# A nanobody against an actinomycete monooxygenase family protein, mutation by mutation

The surface this nanobody covers takes in the start of the target's chain, two helical stretches, and the loops and strand edges beside them. The target is an antibiotic biosynthesis monooxygenase family protein from Actinomycetes, possibly a single domain of it. All the structures and binding effects here come from prediction, not measurement.

Target: MGVDVYTVIANYRAAPGRGEDVAVALKPHIRATRDEPGCVGFTVNRSIEDPDVFALYEEYLDKAAFKSHVDSAHYQKYVIGEVRPLLRERSVSFYRTVEP

Starting nanobody: QVQLVESGGGLVQAGGSLRLSCAASGITSSIKIMAWYRQDPGKQRALVARINSGGITEYDDSVKGRFTISRDNAKNTVHLQMNSLKPEDTAVYYCNAYDRNRKEFYWGQGTQVTVSS

Numbering runs sequentially along each chain, with no antibody scheme. On the target, the site spans Met1 to Val5, Arg34 to Val40, and Glu59 to Ser68. Each variant is built on the best design so far, the incumbent. Mutated residues always belong to the binder, and the partners they touch to the target.

## p.Ile33Val

Ile33 sits in CDR1, with no contacts to assign because the starting design has no reliable pose. After p.Ile33Val, how well does this binder bind?

Result: Probably far better than before, and it becomes the incumbent.

Val33 rests against target Pro37 and Leu61. These nonpolar partners suit valine, though the contacts don't explain why removing one carbon matters so much.

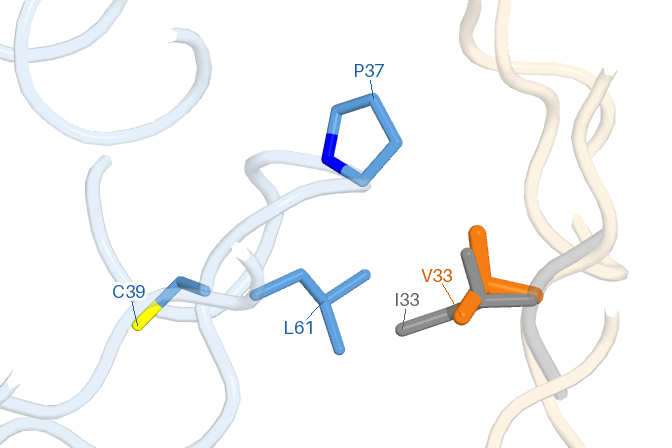
Binder p.Ile33Val near target Pro37, Cys39 and Leu61, with the old side chain gray, the new one orange and target residues blue. The close-ups each come from a single predicted structure, whose polar contacts are dashed; some don't hold up in repeat predictions, and the text doesn't count them.

## p.Thr57Trp, p.Glu58Val and p.Phe105Leu

In CDR2, Thr57 grazes target Pro37 and Glu58 leans on Ser68. In CDR3, Phe105 covers target Val3, Asp4, Val5 and Leu61. Is this variant predicted to bind less or more avidly than the incumbent?

Result: Less avidly, so the incumbent stays.

Leu105 keeps only Val3, Val58 shifts to Pro37, and Trp57 still just grazes it. Binder Lys103 gains a salt bridge to target Glu59, but Val33 loses Pro37. Thinner packing may be the cost.

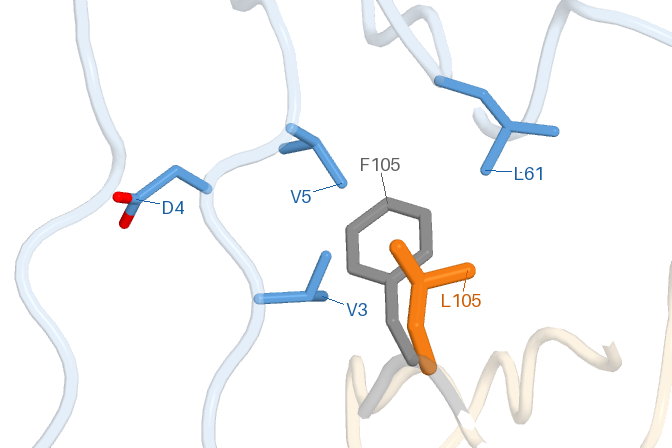
Binder p.Phe105Leu beside target Val3, Asp4, Val5 and Leu61.

## p.Gly54Ser, p.Arg100Phe and p.Glu104Asp

Arg100 in CDR3 hydrogen-bonds to the backbone of target Val40, while Gly54 (CDR2) and Glu104 (CDR3) have no lasting contacts. Is this variant expected to bind more tightly than the incumbent?

Result: Yes, more tightly, and all three mutations carry forward.

Phe100 packs against Val40, while Ser54 and Asp104 find no steady partner. A nonpolar ring plausibly suits valine, but the credit cannot be separated.

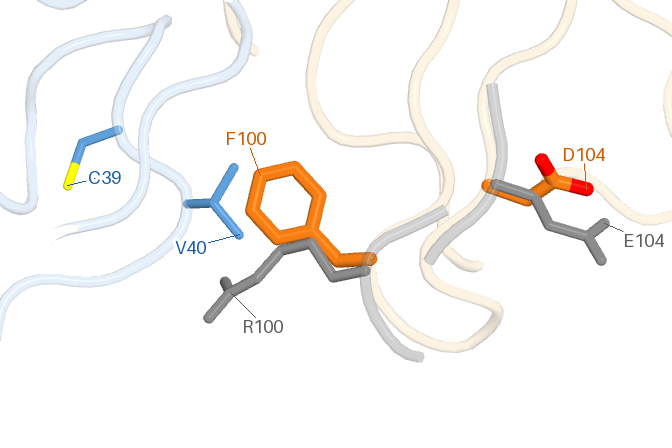
Binder p.Arg100Phe and p.Glu104Asp with target Cys39 and Val40.

## p.Val33Ile, p.Ile56Gln and p.Thr57Tyr

Val33 touches target Pro37 and Leu61. In CDR2, Ile56 lies against Asp35 and Pro37, and Thr57 brushes Pro37. Does this variant gain or lose predicted affinity?

Result: It gains affinity and becomes the incumbent.

Ile33 keeps Leu61, Gln56 keeps Pro37, and Tyr57 remains peripheral. Binder Ser54 now hydrogen-bonds to target Asp35 and Tyr98 reaches Val3, while binder framework residues Tyr37 and Leu47 lose contacts. A more polar CDR2 may suit Asp35, and valine at 33 is evidently dispensable here.

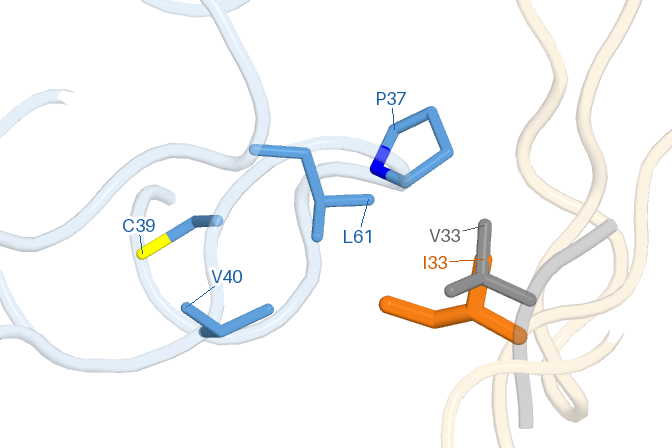
Binder p.Val33Ile near target Pro37, Cys39, Val40 and Leu61.

## p.Tyr57Met, p.Lys103Ser and p.Asp104Val

Tyr57 skims target Pro37, and Lys103 in CDR3 skims Gly2 and Val3. Asp104 rests on Gly2 and hydrogen-bonds to the Val3 backbone. How well does the binder bind after these mutations?

Result: Probably far less well, and the incumbent stands.

No dependable pose emerges. Valine's side chain cannot hydrogen-bond as aspartate's can, which is one possible cause.

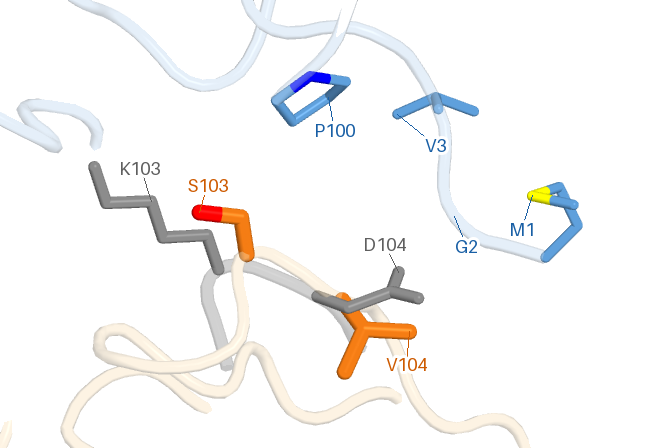
Binder p.Asp104Val and p.Lys103Ser with target Met1, Gly2 and Val3.

## p.Tyr98Trp

Tyr98 in CDR3 sits against target Val3, Val40 and Leu61. Should we expect this variant to bind less or more avidly than the incumbent?

Result: About equally avidly, so Tyr98 stays.

Trp98 touches the same residues, suggesting that this hydrophobic patch accepts either ring.

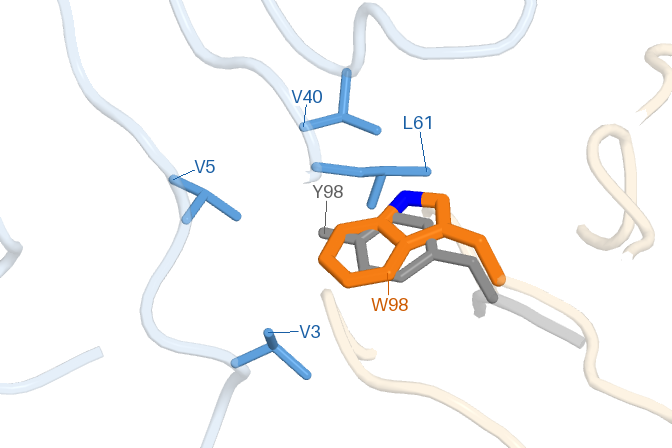
Binder p.Tyr98Trp among target Val3, Val5, Val40 and Leu61.

## p.Phe100Tyr

Phe100 packs against target Val40. Is the tyrosine variant predicted to bind more tightly than the incumbent?

Result: No, less tightly, and Phe100 is kept.

Tyr100 hardly reaches Val40, and binder Tyr98 loses target Val3. The added hydroxyl may sit poorly against this nonpolar spot and displace the ring.

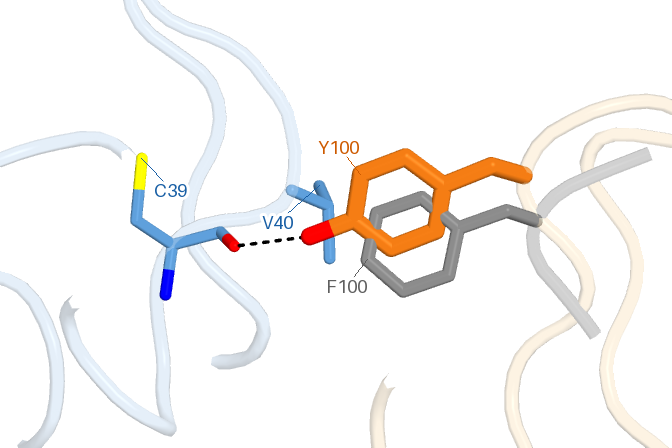
Binder p.Phe100Tyr beside target Cys39 and Val40.

## p.Ser30Thr, p.Tyr98Trp and p.Phe105Ala

Ser30 in CDR1 has no steady partner. Tyr98 touches target Val3, Val40 and Leu61, and Phe105 shares Val3 and Leu61. Is affinity predicted to rise or fall?

Result: It rises, and this variant takes over as incumbent.

Trp98 adds target Val5, Ala105 only brushes Val3, and Thr30 stays free. Binder Lys32 and Trp107 gain hydrogen bonds to the backbones of target Arg34 and Met1, respectively, and Arg50 reaches Leu61. Since tryptophan alone made little difference, shrinking residue 105 may give it room to settle.

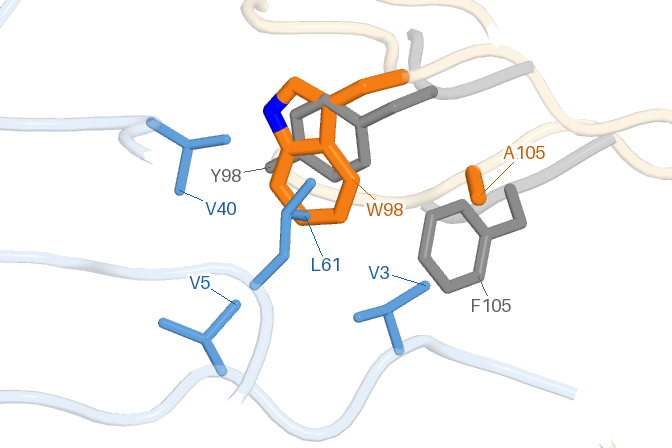
Binder p.Tyr98Trp and p.Phe105Ala with target Val3, Val5, Val40 and Leu61.

## p.Glu58Leu

Glu58 hydrogen-bonds to Ser68 on a target helix. After p.Glu58Leu, how well does this binder bind?

Result: Probably far less well, so Glu58 remains.

The variant has no trustworthy pose. Leucine cannot accept a hydrogen bond from serine, suggesting that this polar link matters.

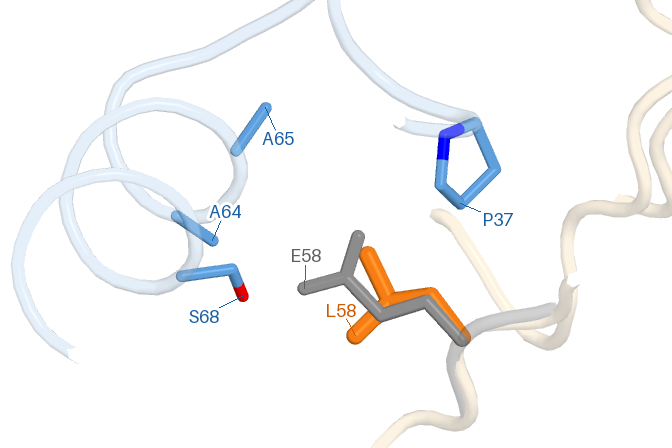
Binder p.Glu58Leu overlaid on the incumbent's pose, near target Pro37, Ala64, Ala65 and Ser68.

## p.Asn52Thr

Asn52 in CDR2 hydrogen-bonds to both the backbone and side chain of target Asp35, and rests on Pro37. Is this variant predicted to bind less or more avidly?

Result: Far less avidly, and the incumbent holds.

The pose becomes uncertain. Threonine is polar too, but its shorter, branched side chain probably cannot reproduce the amide's bonds.

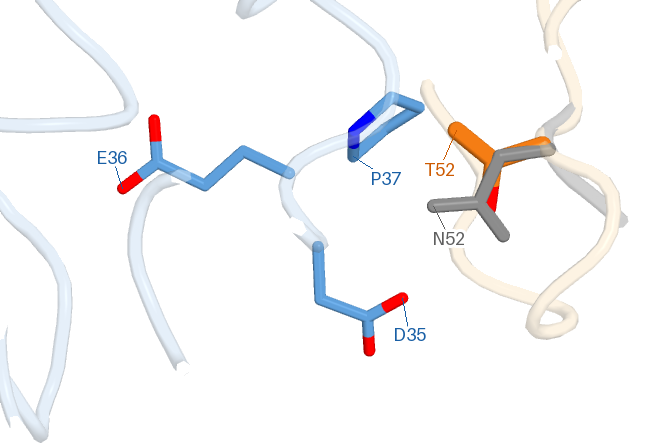
Binder p.Asn52Thr overlaid on the incumbent's pose, beside target Asp35, Glu36 and Pro37.

## p.Ile33Val, p.Asn52Leu and p.Asn96Gln

Ile33 touches target Leu61, Asn52 holds Asp35 and Pro37, and Asn96 in CDR3 grazes Val3. Is this variant expected to bind more tightly than the incumbent?

Result: No, far less tightly, and it is dropped.

No reliable pose is found. Leu52 is the likeliest cause, since it resembles asparagine in shape but lacks the amide.

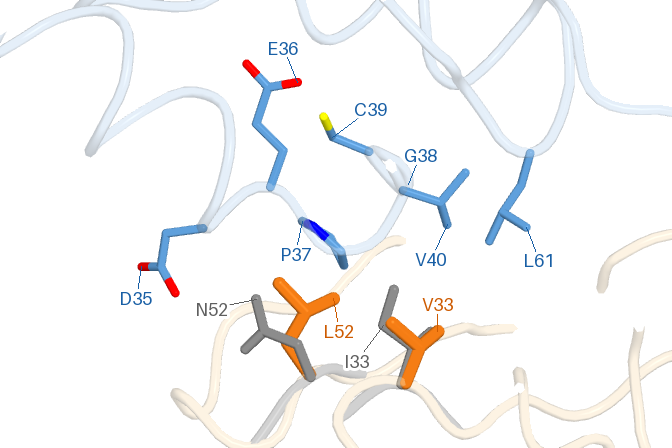
Binder p.Asn52Leu and p.Ile33Val overlaid on the incumbent's pose, near target Asp35, Pro37 and Leu61.

## p.Gln56Ser, p.Glu58Asp and p.Ala105Phe

Gln56 lies on target Pro37, Glu58 bonds to Ser68, and Ala105 brushes Val3. Does this variant gain or lose predicted affinity?

Result: It loses affinity, leaving the incumbent in place.

Ser56 bonds to target Asp35, Phe105 regains Val3 and Leu61, and binder Asp104 settles on Gly2. However, Asp58 trades Ser68 for Pro37, and binder Trp107 loses its Met1 bond. Aspartate may have the right charge but too little reach.

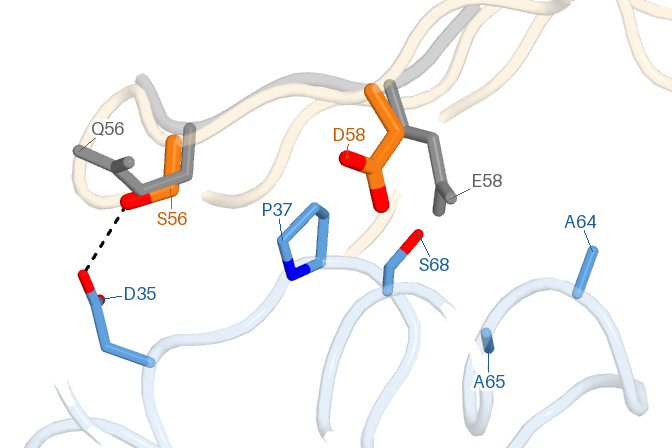
Binder p.Glu58Asp and p.Gln56Ser with target Asp35, Pro37 and Ser68.

## p.Ser54Arg, p.Tyr57Leu and p.Asp104Asn

Ser54 hydrogen-bonds to target Asp35. Tyr57 skims Pro37, and Asp104 skims Gly2 and Val3. How well does the binder bind with these three mutations?

Result: Probably far less well, so nothing carries forward.

There is no convincing pose. Arginine complements Asp35 in charge but may be too bulky here, though either other mutation could be responsible.

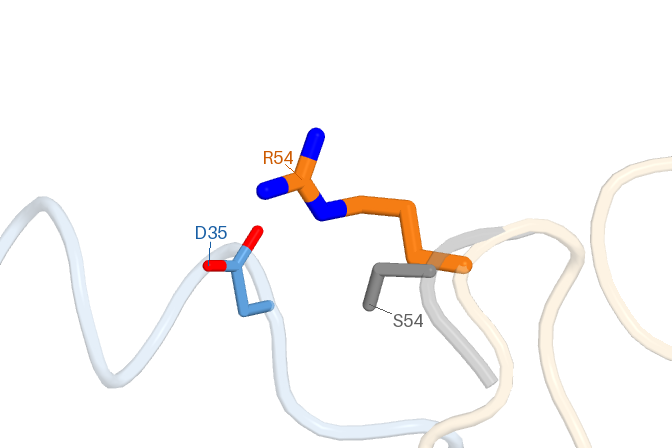
Binder p.Ser54Arg beside target Asp35.

## p.Asn96Arg, p.Phe100Tyr and p.Asp104Lys

Asn96 grazes target Val3, Phe100 packs against Val40, and Asp104 lightly touches Gly2 and Val3. Should we expect less or more avid binding?

Result: Far less avid binding, and the incumbent stays.

Arg96 finds no steady partner, Tyr100 again slips from Val40, and Lys104 only grazes Val3. Binder Arg50 loses target Leu61, and Trp107 its Met1 bond. The added positive charges may compound tyrosine's cost.

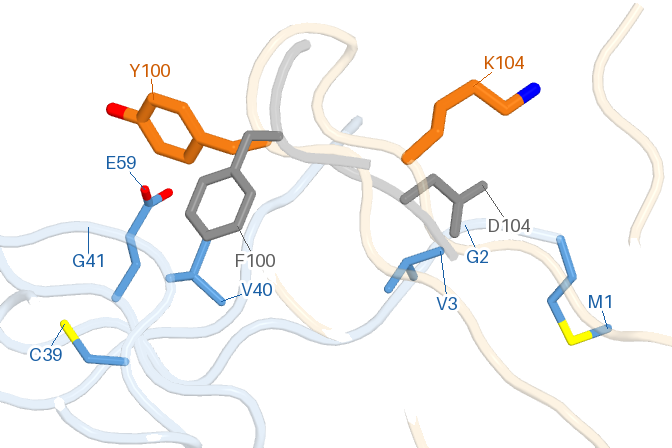
Binder p.Phe100Tyr and p.Asp104Lys with target Gly2, Val3 and Val40.

## p.Arg50Thr, p.Glu58Pro and p.Phe100Met

Arg50 in CDR2 lies across target Pro37, Gly38 and Leu61 and forms a salt bridge with Asp62. Glu58 bonds to Ser68, and Phe100 touches Val40. Is this variant predicted to bind more tightly?

Result: No, far less tightly, and it is set aside.

The pose is unresolved. Threonine lacks arginine's reach and charge, and proline cannot bond to Ser68, so several losses probably coincide.

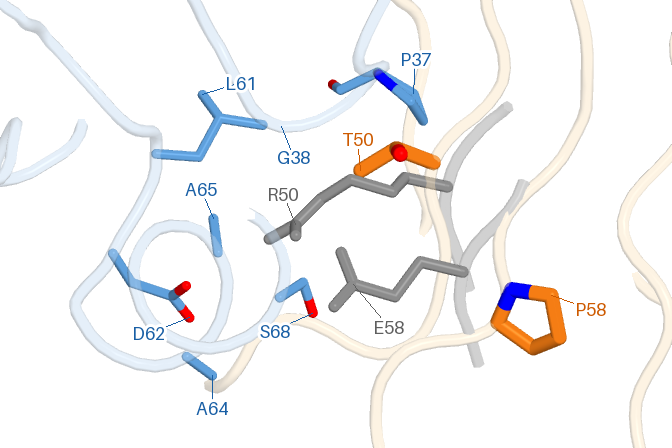
Binder p.Arg50Thr and p.Glu58Pro with target Pro37, Leu61, Asp62 and Ser68.

## p.Ser54Gly, p.Gln56Ser and p.Asp104Arg

Ser54 bonds to target Asp35, Gln56 rests on Pro37, and Asp104 brushes Gly2 and Val3. Is predicted affinity gained or lost?

Result: Much is lost, and the incumbent remains.

Ser56 bonds to Asp35's side chain and backbone, and binder Ala105 closes on Val3. But Gly54 and Arg104 have no steady partners, and binder Lys32 and Trp107 lose their bonds to the target backbone. The local gains apparently cannot offset these losses.

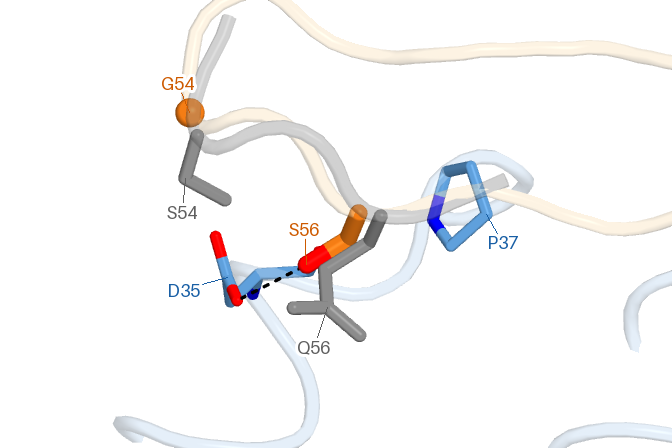
Binder p.Gln56Ser and p.Ser54Gly beside target Asp35 and Pro37.

## p.Arg50Ile, p.Asn52Leu and p.Asp104Gly

Arg50 pairs with target Asp62, Asn52 bonds to Asp35, both touch Pro37, and Asp104 skims Gly2 and Val3. After these mutations, how well does the binder bind?

Result: Probably far less well, so the incumbent is unchanged.

No credible pose appears. Nonpolar residues at 50 and 52 would strip both target aspartates of a polar partner, a plausible cause.

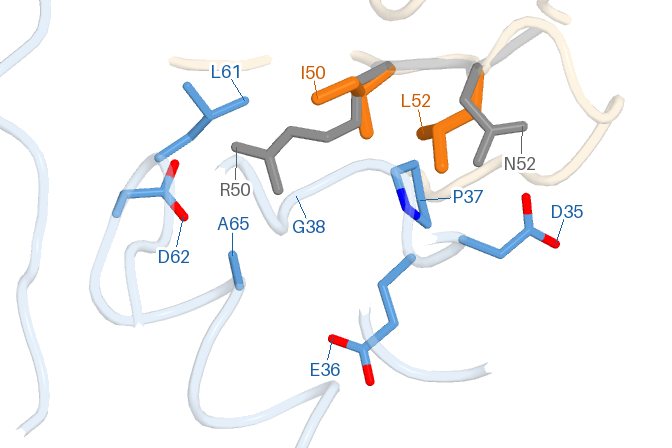
Binder p.Arg50Ile and p.Asn52Leu overlaid on the incumbent's pose, near target Asp35, Pro37 and Asp62.

## p.Ser54Asp, p.Tyr57Phe and p.Phe100His

Ser54 bonds to target Asp35, Tyr57 grazes Pro37, and Phe100 sits on Val40. Is this variant predicted to bind less or more avidly than the incumbent?

Result: Far less avidly, and it is not kept.

Asp54 brings a negative charge close to Asp35, His100 makes only slight contact with Val40, and Phe57 still grazes Pro37. Binder Lys32 loses its bond to target Arg34. Repulsion and poorer packing probably both contribute.

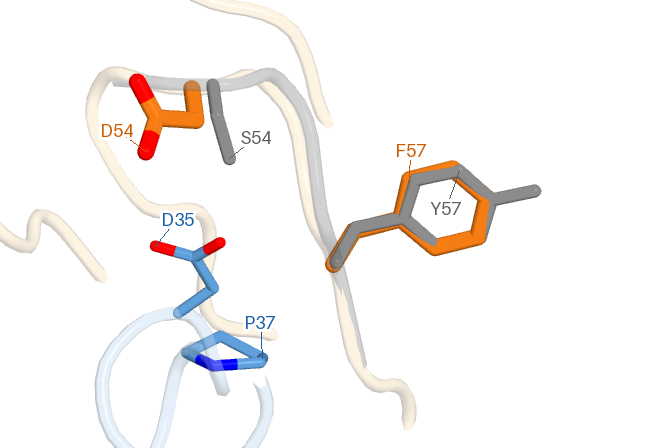
Binder p.Ser54Asp and p.Tyr57Phe beside target Asp35 and Pro37.

## What this target wants

The best design is the variant that introduces p.Ser30Thr, p.Tyr98Trp and p.Phe105Ala, on top of the retained p.Gly54Ser, p.Ile56Gln, p.Thr57Tyr, p.Arg100Phe and p.Glu104Asp. It has a confidently modelled interface and is predicted to bind far better than the start.

Its sequence: QVQLVESGGGLVQAGGSLRLSCAASGITSTIKIMAWYRQDPGKQRALVARINSSGQYEYDDSVKGRFTISRDNAKNTVHLQMNSLKPEDTAVYYCNAWDFNRKDAYWGQGTQVTVSS

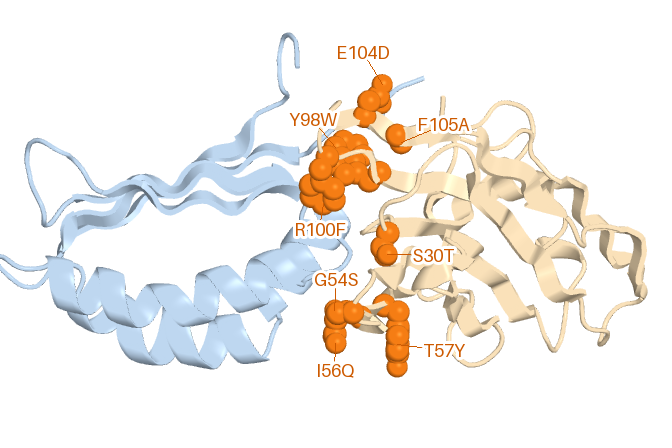
The whole final complex, with the target pale blue, the binder pale orange and side chains that differ from the start as orange spheres.

The predictions favor a polar CDR2 with precise reach: Arg50 for target Asp62, Asn52 and Ser54 for Asp35, and Glu58 for Ser68, with Arg50, Asn52 and Gln56 resting on Pro37. Single mutations support Asn52 and Glu58 most directly.

Over target Val3, Val5, Val40 and Leu61, they favor hydrophobic side chains: Trp98 accompanied by a small residue at 105, phenylalanine at 100, and Ile33. Around the edge, binder Lys32 and Trp107 bond to the target backbone, Arg45 touches Met1, and Lys103 pairs with Glu59.

The predictions argue against shortening binder residues 50, 52 and 58 or making them nonpolar, placing an acid beside target Asp35, and using a more polar ring at binder position 100. They also favor leaving Asp104 alone, although its replacements appear only alongside other mutations.